# Editing a nanobody against a Leptospira leucine-rich repeat protein

The target is a leucine-rich repeat protein from Leptospira interrogans.

Target sequence: MKDYSVILSSLSIMKIQYTALNRNRSMFFGFRRHVRIFLTIVFGLFSVQLQANDGYETFTNLKEALEHASSFSSSNVRILDLSRQKFAVFPKEIWELKKLVILNVNTNQLDALPEKIGRLKGLQMLDLSHNRLTTLPSEIGQLHNLTELYLQYNRIKTLPEEIARLQNLRKLTLYENPIPPQELDKIRKLLPNCEIRF

Starting nanobody, numbered sequentially along the chain: QVQLQESGGGLVQAGGSLRLSCAASGSTSSIDLMGWYRQAPGKEREFVATIIDEDHIYYADSVKGRFTISRDNAKNTVYLQMNSLKPEDTAVYYCAVALRGPFGFPREPSYWGQGTQVTVSS

A model of the two together, with the target as the first chain:
Amino acid sequence: MKDYSVILSSLSIMKIQYTALNRNRSMFFGFRRHVRIFLTIVFGLFSVQLQANDGYETFTNLKEALEHASSFSSSNVRILDLSRQKFAVFPKEIWELKKLVILNVNTNQLDALPEKIGRLKGLQMLDLSHNRLTTLPSEIGQLHNLTELYLQYNRIKTLPEEIARLQNLRKLTLYENPIPPQELDKIRKLLPNCEIRF
Amino acid sequence: QVQLQESGGGLVQAGGSLRLSCAASGSTSSIDLMGWYRQAPGKEREFVATIIDEDHIYYADSVKGRFTISRDNAKNTVYLQMNSLKPEDTAVYYCAVALRGPFGFPREPSYWGQGTQVTVSS
């Protein structure tokens, strides 16, 4: 069965799992034995998925996010919104949240993105807009799952060439940065399949 | 669901001053960025100034030092004080707001006023 059903909106649990079991006798017979093994695994996975559903909750407080993550062996903090919190420096505790998918730190006073950003390999969306960044660390290129990167309203003049490693990046916003035209051309060549907003 | 009403435009001699106001009404609780854009005849609309809060104020290079944006959150009103006006500042000035939304979205204006004419004569 596709694991997607585990969560399939809940709803589908009943429709899914056991209804099509009689397709093939040998498959059905092996399925019974596998059902016992899979029930053990599925209940384990089901427990993890219940925690994962909590992890899709948006956290707006770093302390609460850290406490939630420390409550279970598998961290479920996936969405962290630290916008508008007057940070001048990234709180170092962010790097403990290794399962982050969405990190929003827009509208702070950050002047640097630390190289430790490369540890957050699950990131798909990163909002750094409305800060004071002048560039990004080369480790940004380690975020292979990143699809959206928001950098508007910063002080960026250049981006590292490693931005080209973001092969899944589909949207990049750069408007309201002091980027020279030659650098804009270079960025387009590094990210030829990305929608870039200047 | 957000309505914007500009005021304060008019005719002024070069070197003079004007103060624009824009009041927002309707569903204002989620207003995030407020700002001013302008459009001269035959040109595209261009950014003038935006404000989120006292630490996040942005100006176009052409108006820095001459224009000051400010905001009164209790009145949901944004102001543009325009000093040392030049003929090149002649345009229709539009108030604009962006709403706070899901993370990771660009803050681009979603609601626009009707515009107010500013004319700077030589």
């Amino acid at each position: 069965m596709k694991d997607y059903s585990v969560i399939l909106s809940s709803l589908s649990i009943m429709k899914i799992q056991y209804t099509a079991l009689n397709r093939n006798r040998s498959m059905f017979f092996g399925f019974r034995r596998h059902v016992r093994i899979f029930l053990t695994i599925v209940f384990g996975l089901f427990s993890v998925q219940l925690q994962a559903n909590d992890g899709y909750e948006t956290f707006t407080n770093l302390k609460e996010a850290l406490e939630h993550a420390s409550s279970f062996s598998s961290s479920n903090v996936r969405i962290l919104d630290l916008s508008r919190q007057k940070f001048a420096v990234f709180p170092k505790e962010i790097w403990e949240l290794k399962k982050l998918v969405i990190l929003n730190v827009n509208t702070n006073q950050l002047d640097a993105l630390p190289e430790k950003i490369g540890r957050l390999k699950g990131l798909q969306m990163l909002d750094l807009s409305h800060n004071r960044l002048t560039t990004l660390p080369s480790e940004i290129g380690q975020l292979h799952n990143l699809t959206e990167l928001y950098l508007q309203y910063n002080r960026i003049k250049t981006l590292p060439e490693e931005i080209a490693r973001l092969q899944n990046l589909r949207k990049l916003t750069l408007y309201e940065n002091p980027i020279p035209p030659q650098e804009l051309d270079k960025i387009r060549k590094l990210l030829p399949n990305c929608e870039i907003r200047f | 669901q957000v309505q914007l009403q500009e005021s304060g435009g008019g005719l002024v001699q070069a070197g003079g001053s004007l103060r624009l106001s824009c009041a927002a009404s309707g569903s204002t609780s989620s207003i995030d960025l407020m700002g001013w854009y302008r459009q001269a005849p035959g040109k595209e609309r261009e950014f003038v100034a935006t404000i989120i809060d006292e630490d996040h104020i942005y100006y176009a290079d052409s108006v820095k030092g001459r224009f000051t944006i400010s905001r009164d959150n209790a009145k949901n009103t944004v102001y543009l004080q325009m000093n040392s006006l030049k003929p090149e500042d002649t345009a229709v000035y539009y108030c604009a707001v962006a709403l706070r939304g899901p993370f990771g979205f660009p803050r681009e204006p979603s609601y626009w006023g009707q515009g107010t004419q500013v004319t700077v004569s030589s």

All structures and binding outcomes here are computer predictions, with nothing measured at the bench.

## CDR2 and the target's Thr107

The first mutant is p.Ile52Tyr, in the binder's CDR2, where isoleucine rests against the target's Thr107 and His130. The variant shows poorer predicted binding. It has no reliable docked position, so its contacts cannot be read. The larger ring may be hard to accommodate in this version of the interface, and the starting design remains the incumbent.

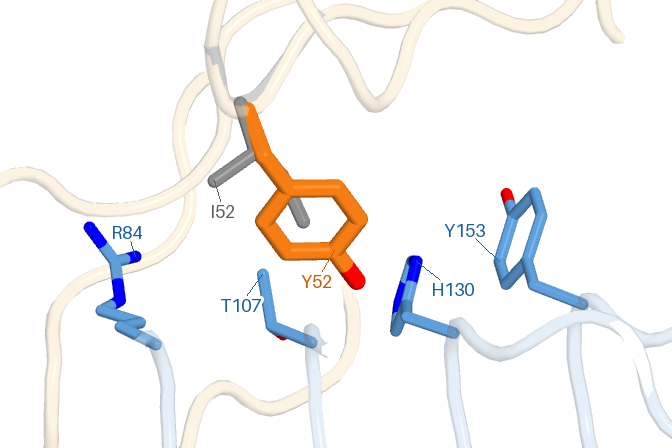
The p.Ile52Tyr variant laid onto the earlier pose near target Arg84, Thr107, His130 and Tyr153, with the old side chain gray, the new one orange and target residues blue. Dashes in these pictures mark polar contacts in a single prediction; the text follows the consensus of the predictions, so the two can differ.

## CDR3 and the target's strands

In CDR3, p.Phe103Tyr adds a hydroxyl to a ring that touches the target's Thr58, Ile79 and Ile102. Should this edit be made, recognition of the target is expected to improve. Tyr103 keeps both isoleucine contacts, and its backbone hydrogen-bonds to the target's Asn104. The binder's Gly104 gains a backbone bond to that same asparagine, and its Phe105 picks up target Ile102 and Leu126, although framework Phe47 loses target Glu176. The gain probably comes from the loop settling more closely against the strands. This mutant becomes the incumbent.

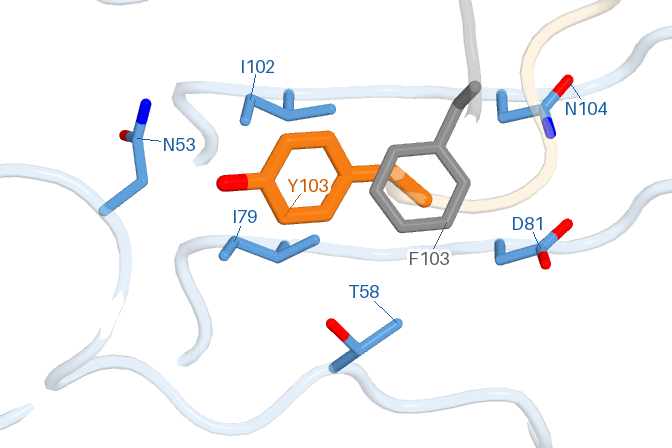
The p.Phe103Tyr edit with target Thr58, Ile79, Ile102 and Asn104.

## Back to CDR2

With Tyr103 in place, p.Ile52Tyr again replaces the isoleucine lying against target Thr107 and His130. Predicted binding goes down sharply. Once more no dependable pose emerges to explain the loss. Tyr103 alone does not appear to make this site receptive to a ring, and Ile52 stays.

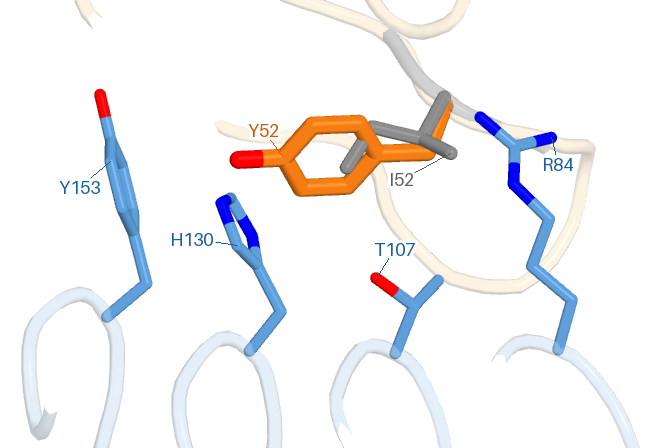
The p.Ile52Tyr variant laid onto the earlier pose, with target Arg84, Thr107, His130 and Tyr153.

## Along the CDR3 loop

The next edit, p.Phe105Tyr, alters a binder ring nestled among the target's Ile102, Asn104, Met125, Leu126, Asp127 and Tyr150. Engineered into the incumbent, it loosens predicted binding. The mutant's placement is uncertain, but a hydroxyl in such a snug, partly greasy site could clash or give up water without finding a partner. Phe105 is kept.

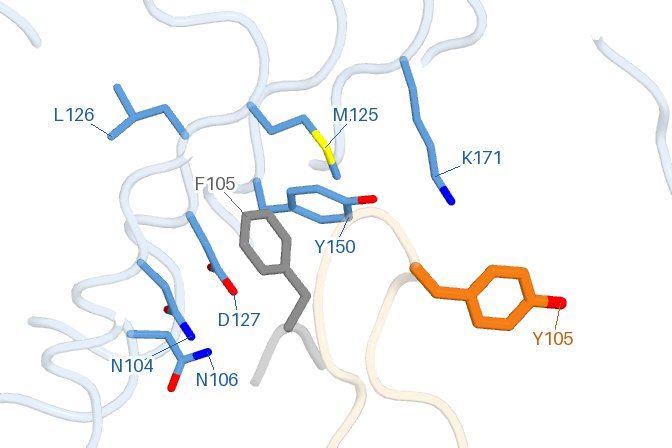
The p.Phe105Tyr variant laid onto the earlier pose, with target Asn104, Met125, Leu126, Asp127 and Tyr150.

One position earlier, p.Gly104His puts a side chain on a binder residue whose backbone hydrogen-bonds to the target's Asn104 and Asn106. Modelled binding under this edit is severely impaired, and no convincing complex forms. Glycine can approach a surface closely and adopt backbone angles that other residues resist, and either property could matter here. The edit is dropped.

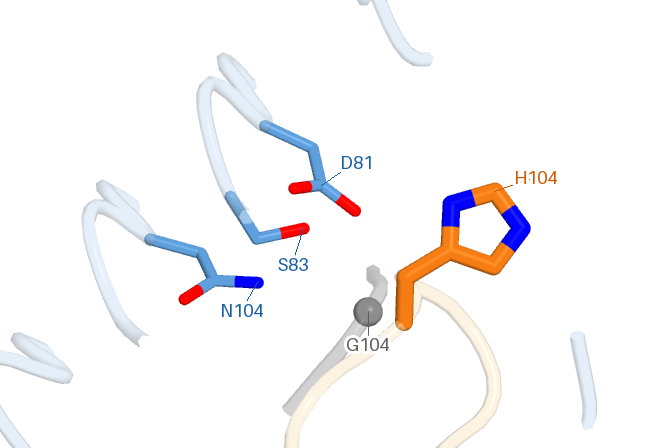
The p.Gly104His edit with target Asp81, Ser83 and Asn104.

The binder's Pro106 leans on the target's Asp127, and p.Pro106Met swaps its rigid ring for a flexible chain. The forecast on the target: probable improvement. Met106 hydrogen-bonds to Asp127 through its backbone and also packs against target His130. Proline has no backbone NH to donate, so freeing that group plausibly helps, along with the longer reach. The edit is carried forward despite the loss of hydrogen bonds from the binder's Asp32 backbone to target Arg84 and from its Tyr58 to target His130.

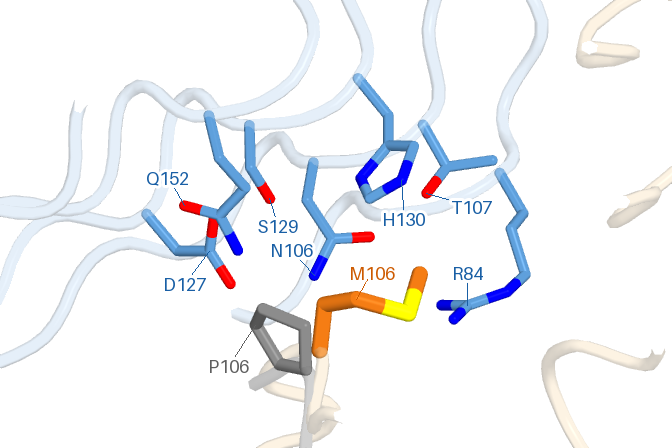
The p.Pro106Met edit with target Asp127, Ser129, His130 and Gln152.

In this incumbent, the binder's Tyr103 touches target Asn53, Ile79 and Ile102, with a hydrogen bond to Asn53 and a backbone bond to Asn104. The next mutant is p.Tyr103Lys. This variant shows poorer computed binding. Lysine keeps the isoleucine contacts and the backbone bond, and trades Asn53 for a salt bridge with target Asp54. An exposed charge pair is apparently poor compensation for a flat ring, so tyrosine stays.

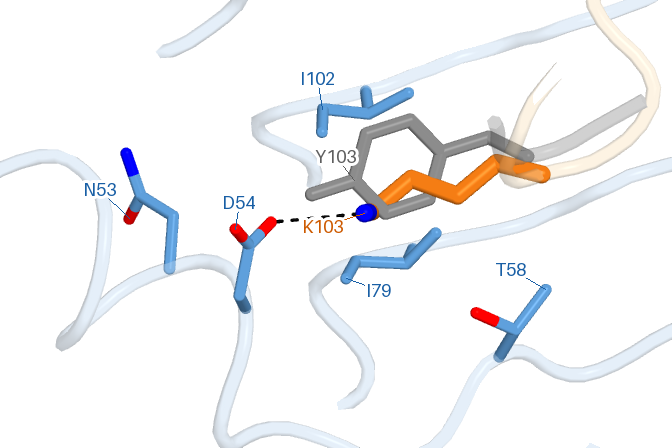
The p.Tyr103Lys edit with target Asn53, Asp54, Ile79 and Ile102.

## CDR2 near the target's Lys86

The binder's Asp55 forms a salt bridge with target Lys86 and a hydrogen bond to Gln109, and p.Asp55Glu lengthens it by one carbon. With this edit, recognition should continue essentially unaltered, according to the prediction. Glu55 loses the salt bridge and only grazes Gln109, which suggests that these polar contacts contribute little overall. The incumbent keeps Asp55.

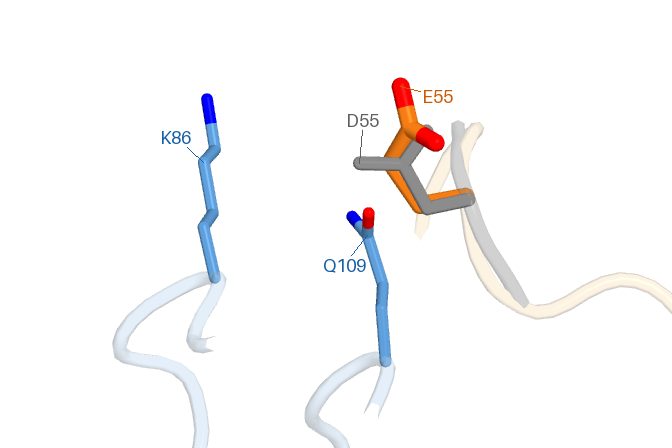
The p.Asp55Glu edit with target Lys86 and Gln109.

## The target's Ile79 and Ile102

Back in CDR3, p.Tyr103Leu offers a branched hydrocarbon in place of the ring that covers the target's two isoleucines and bonds to its Asn53. What happens to predicted binding is that it falls steeply. Leu103 still touches Ile79 and Ile102, adds target Thr58 and retains the backbone bond to Asn104, while Asn53 is lost. These contacts hardly explain so large a drop, but hydrophobicity alone seems insufficient and ring shape may matter. The edit is set aside.

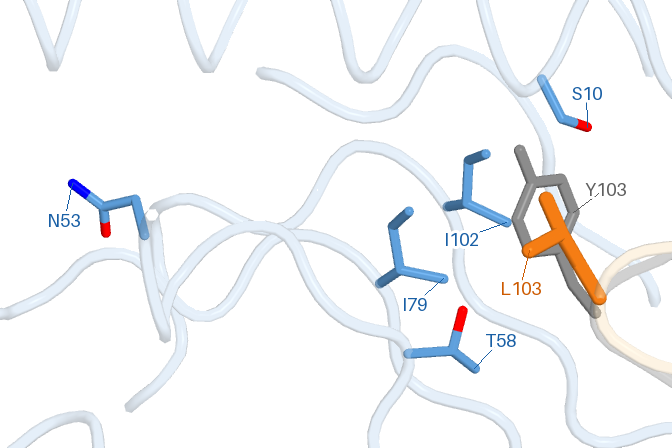
The p.Tyr103Leu edit with target Asn53, Thr58, Ile79 and Ile102.

## CDR2 and the target's loops

Now p.Ile52Tyr is made in the incumbent carrying both Tyr103 and Met106, where isoleucine still contacts target Thr107 and His130. Engineered into this background, the edit tightens predicted binding. Tyr52 packs against target Arg84 and Thr107, and the binder's Thr50 gains target Tyr153. Meanwhile, binder Asp55 loses its hydrogen bond to Gln109, and binder His56 its bond to the His130 backbone.

An aromatic face suits an arginine neighbor, but that cannot be the whole story, given the earlier losses. Only Met106 distinguishes this background from the previous attempt, so it may let the loops sit in a way that accommodates tyrosine. Tyr52 joins the incumbent.

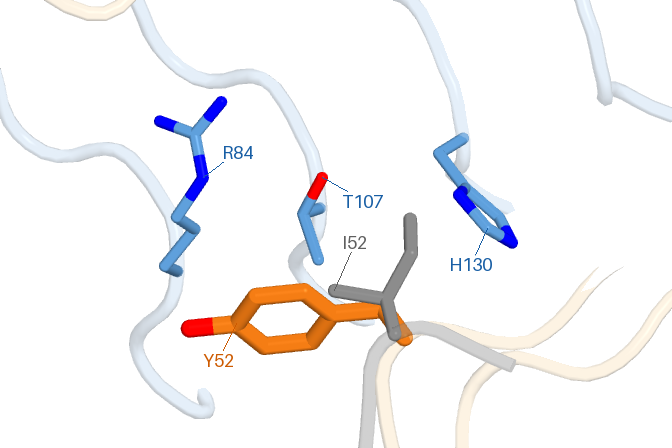
The p.Ile52Tyr edit with target Arg84, Thr107 and His130.

At the same site, p.Tyr52Arg replaces the ring touching target Arg84 and Thr107 with a long, positively charged chain. Binding under this edit is predicted to be badly impaired. No trustworthy pose is available, though repulsion from Arg84 is a reasonable guess at the cause. Tyrosine is retained.

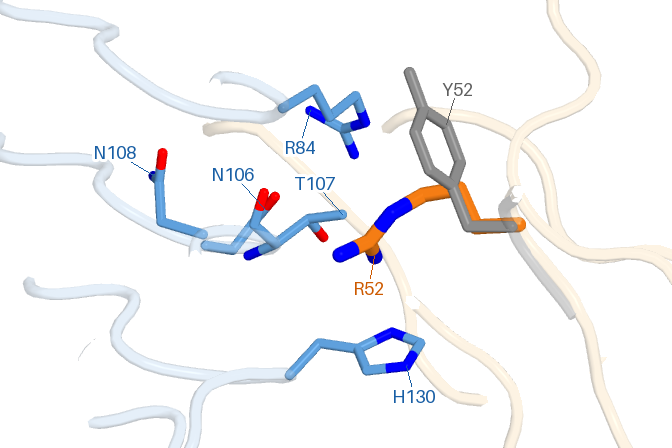
The p.Tyr52Arg variant laid onto the earlier pose, with target Arg84, Asn106, Thr107 and His130.

Further along CDR2, p.Tyr58Ala removes a binder ring that lies against target His130 and Tyr153 and hydrogen-bonds to the backbone of Asn154. The computed verdict on the target: probable improvement. Ala58 keeps only the Tyr153 contact, so the contacts do not account for the gain. Perhaps the smaller residue relieves crowding. This mutant takes over as the incumbent.

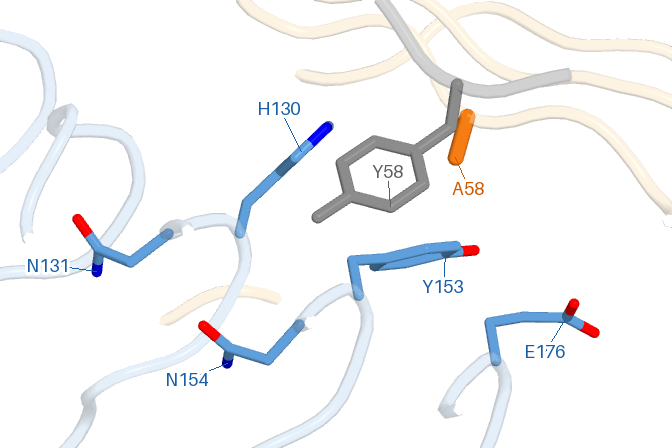
The p.Tyr58Ala edit with target His130, Tyr153 and Asn154.

The edit p.His56Gln changes a binder residue that packs against target Thr107, Asn108 and His130 and hydrogen-bonds to the Asn108 backbone. The variant shows much poorer predicted binding. Gln56 engages only Thr107, through packing and a backbone hydrogen bond. Elsewhere, binder Tyr37 and Asp55 gain bonds to target Tyr153 and Gln109 respectively, but Ala58 loses target Tyr153, Met106 loses target Gln152, and binder Lys64 approaches the like-charged Arg155. Histidine's ring probably holds CDR2 in register across the target's loops, and it stays.

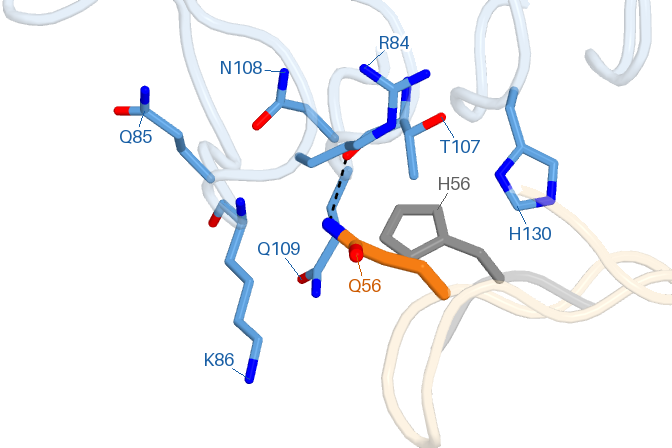
The p.His56Gln edit with target Thr107, Asn108, Gln109 and His130.

## CDR3 and its supporting residues

The binder's Arg107 has no persistent target contact in the incumbent, and p.Arg107Tyr makes it aromatic. Should this edit be made, modelled recognition deteriorates greatly. Tyr107 finds no stable partner either, but its neighbors change: Phe105 loses target Leu126, and Met106 loses its packing against target Gln152 and Tyr153 while gaining a backbone bond to Gln152. The arginine may support the loop's shape indirectly, and it is kept.

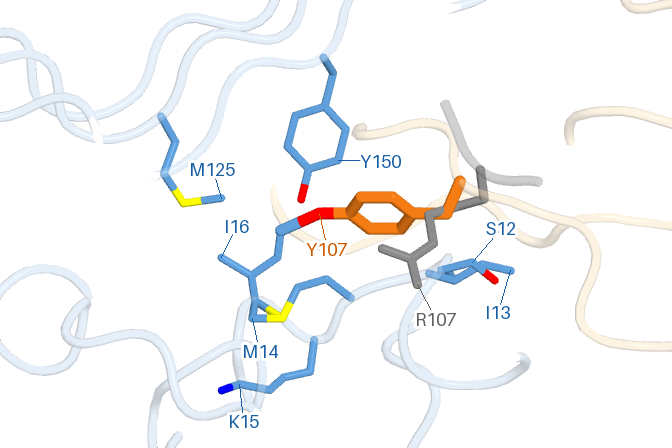
The p.Arg107Tyr edit with target residues Ser12 through Ile16, Met125 and Tyr150.

With p.Tyr103His, a smaller ring replaces the binder tyrosine, which now contacts target Ile79 and Ile102 and bonds to Asn104 through its backbone. Predicted binding stays about where it was. His103 preserves those interactions and adds a hydrogen bond to target Thr58. Together with the phenylalanine, lysine and leucine results, this suggests a preference for a flat ring bearing a polar group. With no clear gain, Tyr103 remains.

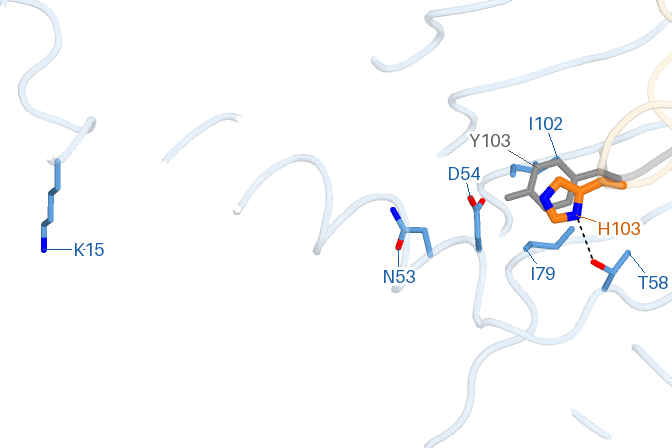
The p.Tyr103His edit with target Thr58, Ile79 and Ile102.

The edit p.Gly104Ala adds a methyl group where the binder's backbone now hydrogen-bonds to target Arg84, Asn104 and Asn106. Engineered into the incumbent, it drastically loosens predicted binding, and the mutant cannot be placed with confidence. Since alanine and histidine both fare badly, the likely problem is having any side chain here. Gly104 stays.

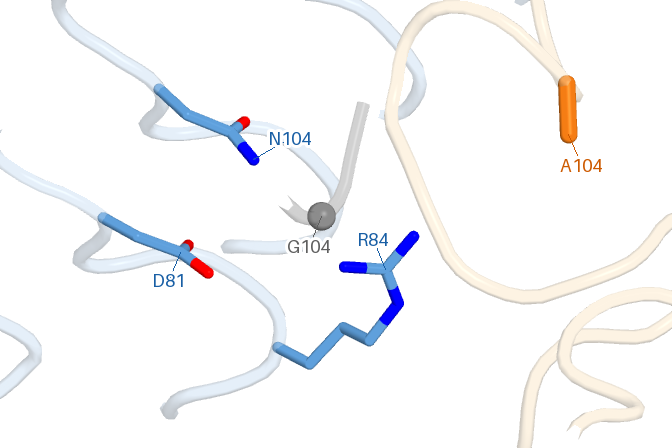
The p.Gly104Ala variant laid onto the earlier pose, with target Asp81, Arg84 and Asn104.

## The whole interface

The best design is p.Ile52Tyr/p.Tyr58Ala/p.Phe103Tyr/p.Pro106Met. It is predicted to bind far better than the starting nanobody, and its interface is modelled with confidence.

Final sequence: QVQLQESGGGLVQAGGSLRLSCAASGSTSSIDLMGWYRQAPGKEREFVATIYDEDHIAYADSVKGRFTISRDNAKNTVYLQMNSLKPEDTAVYYCAVALRGPYGFMREPSYWGQGTQVTVSS

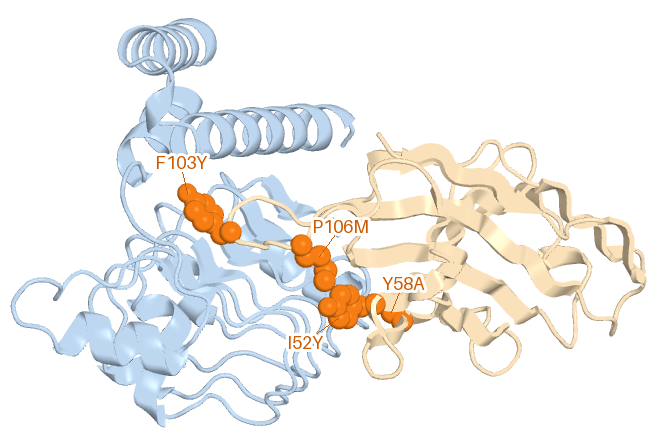
The final complex, with the target pale blue, the binder pale orange and side chains that differ from the start as orange spheres.

## What this target wants

The predictions favor a CDR3 that lies close against the target's strands, combining packing with backbone hydrogen bonds. Binder position 103 does best with a polar aromatic ring, tyrosine or histidine, over target Ile79 and Ile102. Position 104 calls for glycine, and 105 for phenylalanine against the patch around target Met125, Leu126 and Tyr150. At 106, methionine offers a backbone NH to target Asp127 and reaches His130, Gln152 and Tyr153. Arg107 is worth keeping even without a lasting contact.

In CDR2, the predictions favor histidine at 56, a small residue at 58, and tyrosine at 52 against target Arg84 and Thr107, though that tyrosine helps only once Met106 is present. Position 55 accepts either acidic residue. Salt bridges from binder Asp32 to target Arg84 and from binder Glu108 to target Arg197 appear in both the starting and final models, but no edit tests them.

The changes to avoid, on these predictions, are a side chain at binder position 104, a hydroxyl on the ring at 105, leucine or lysine at 103, glutamine at 56, tyrosine at 107, and arginine at 52 beside the target's Arg84.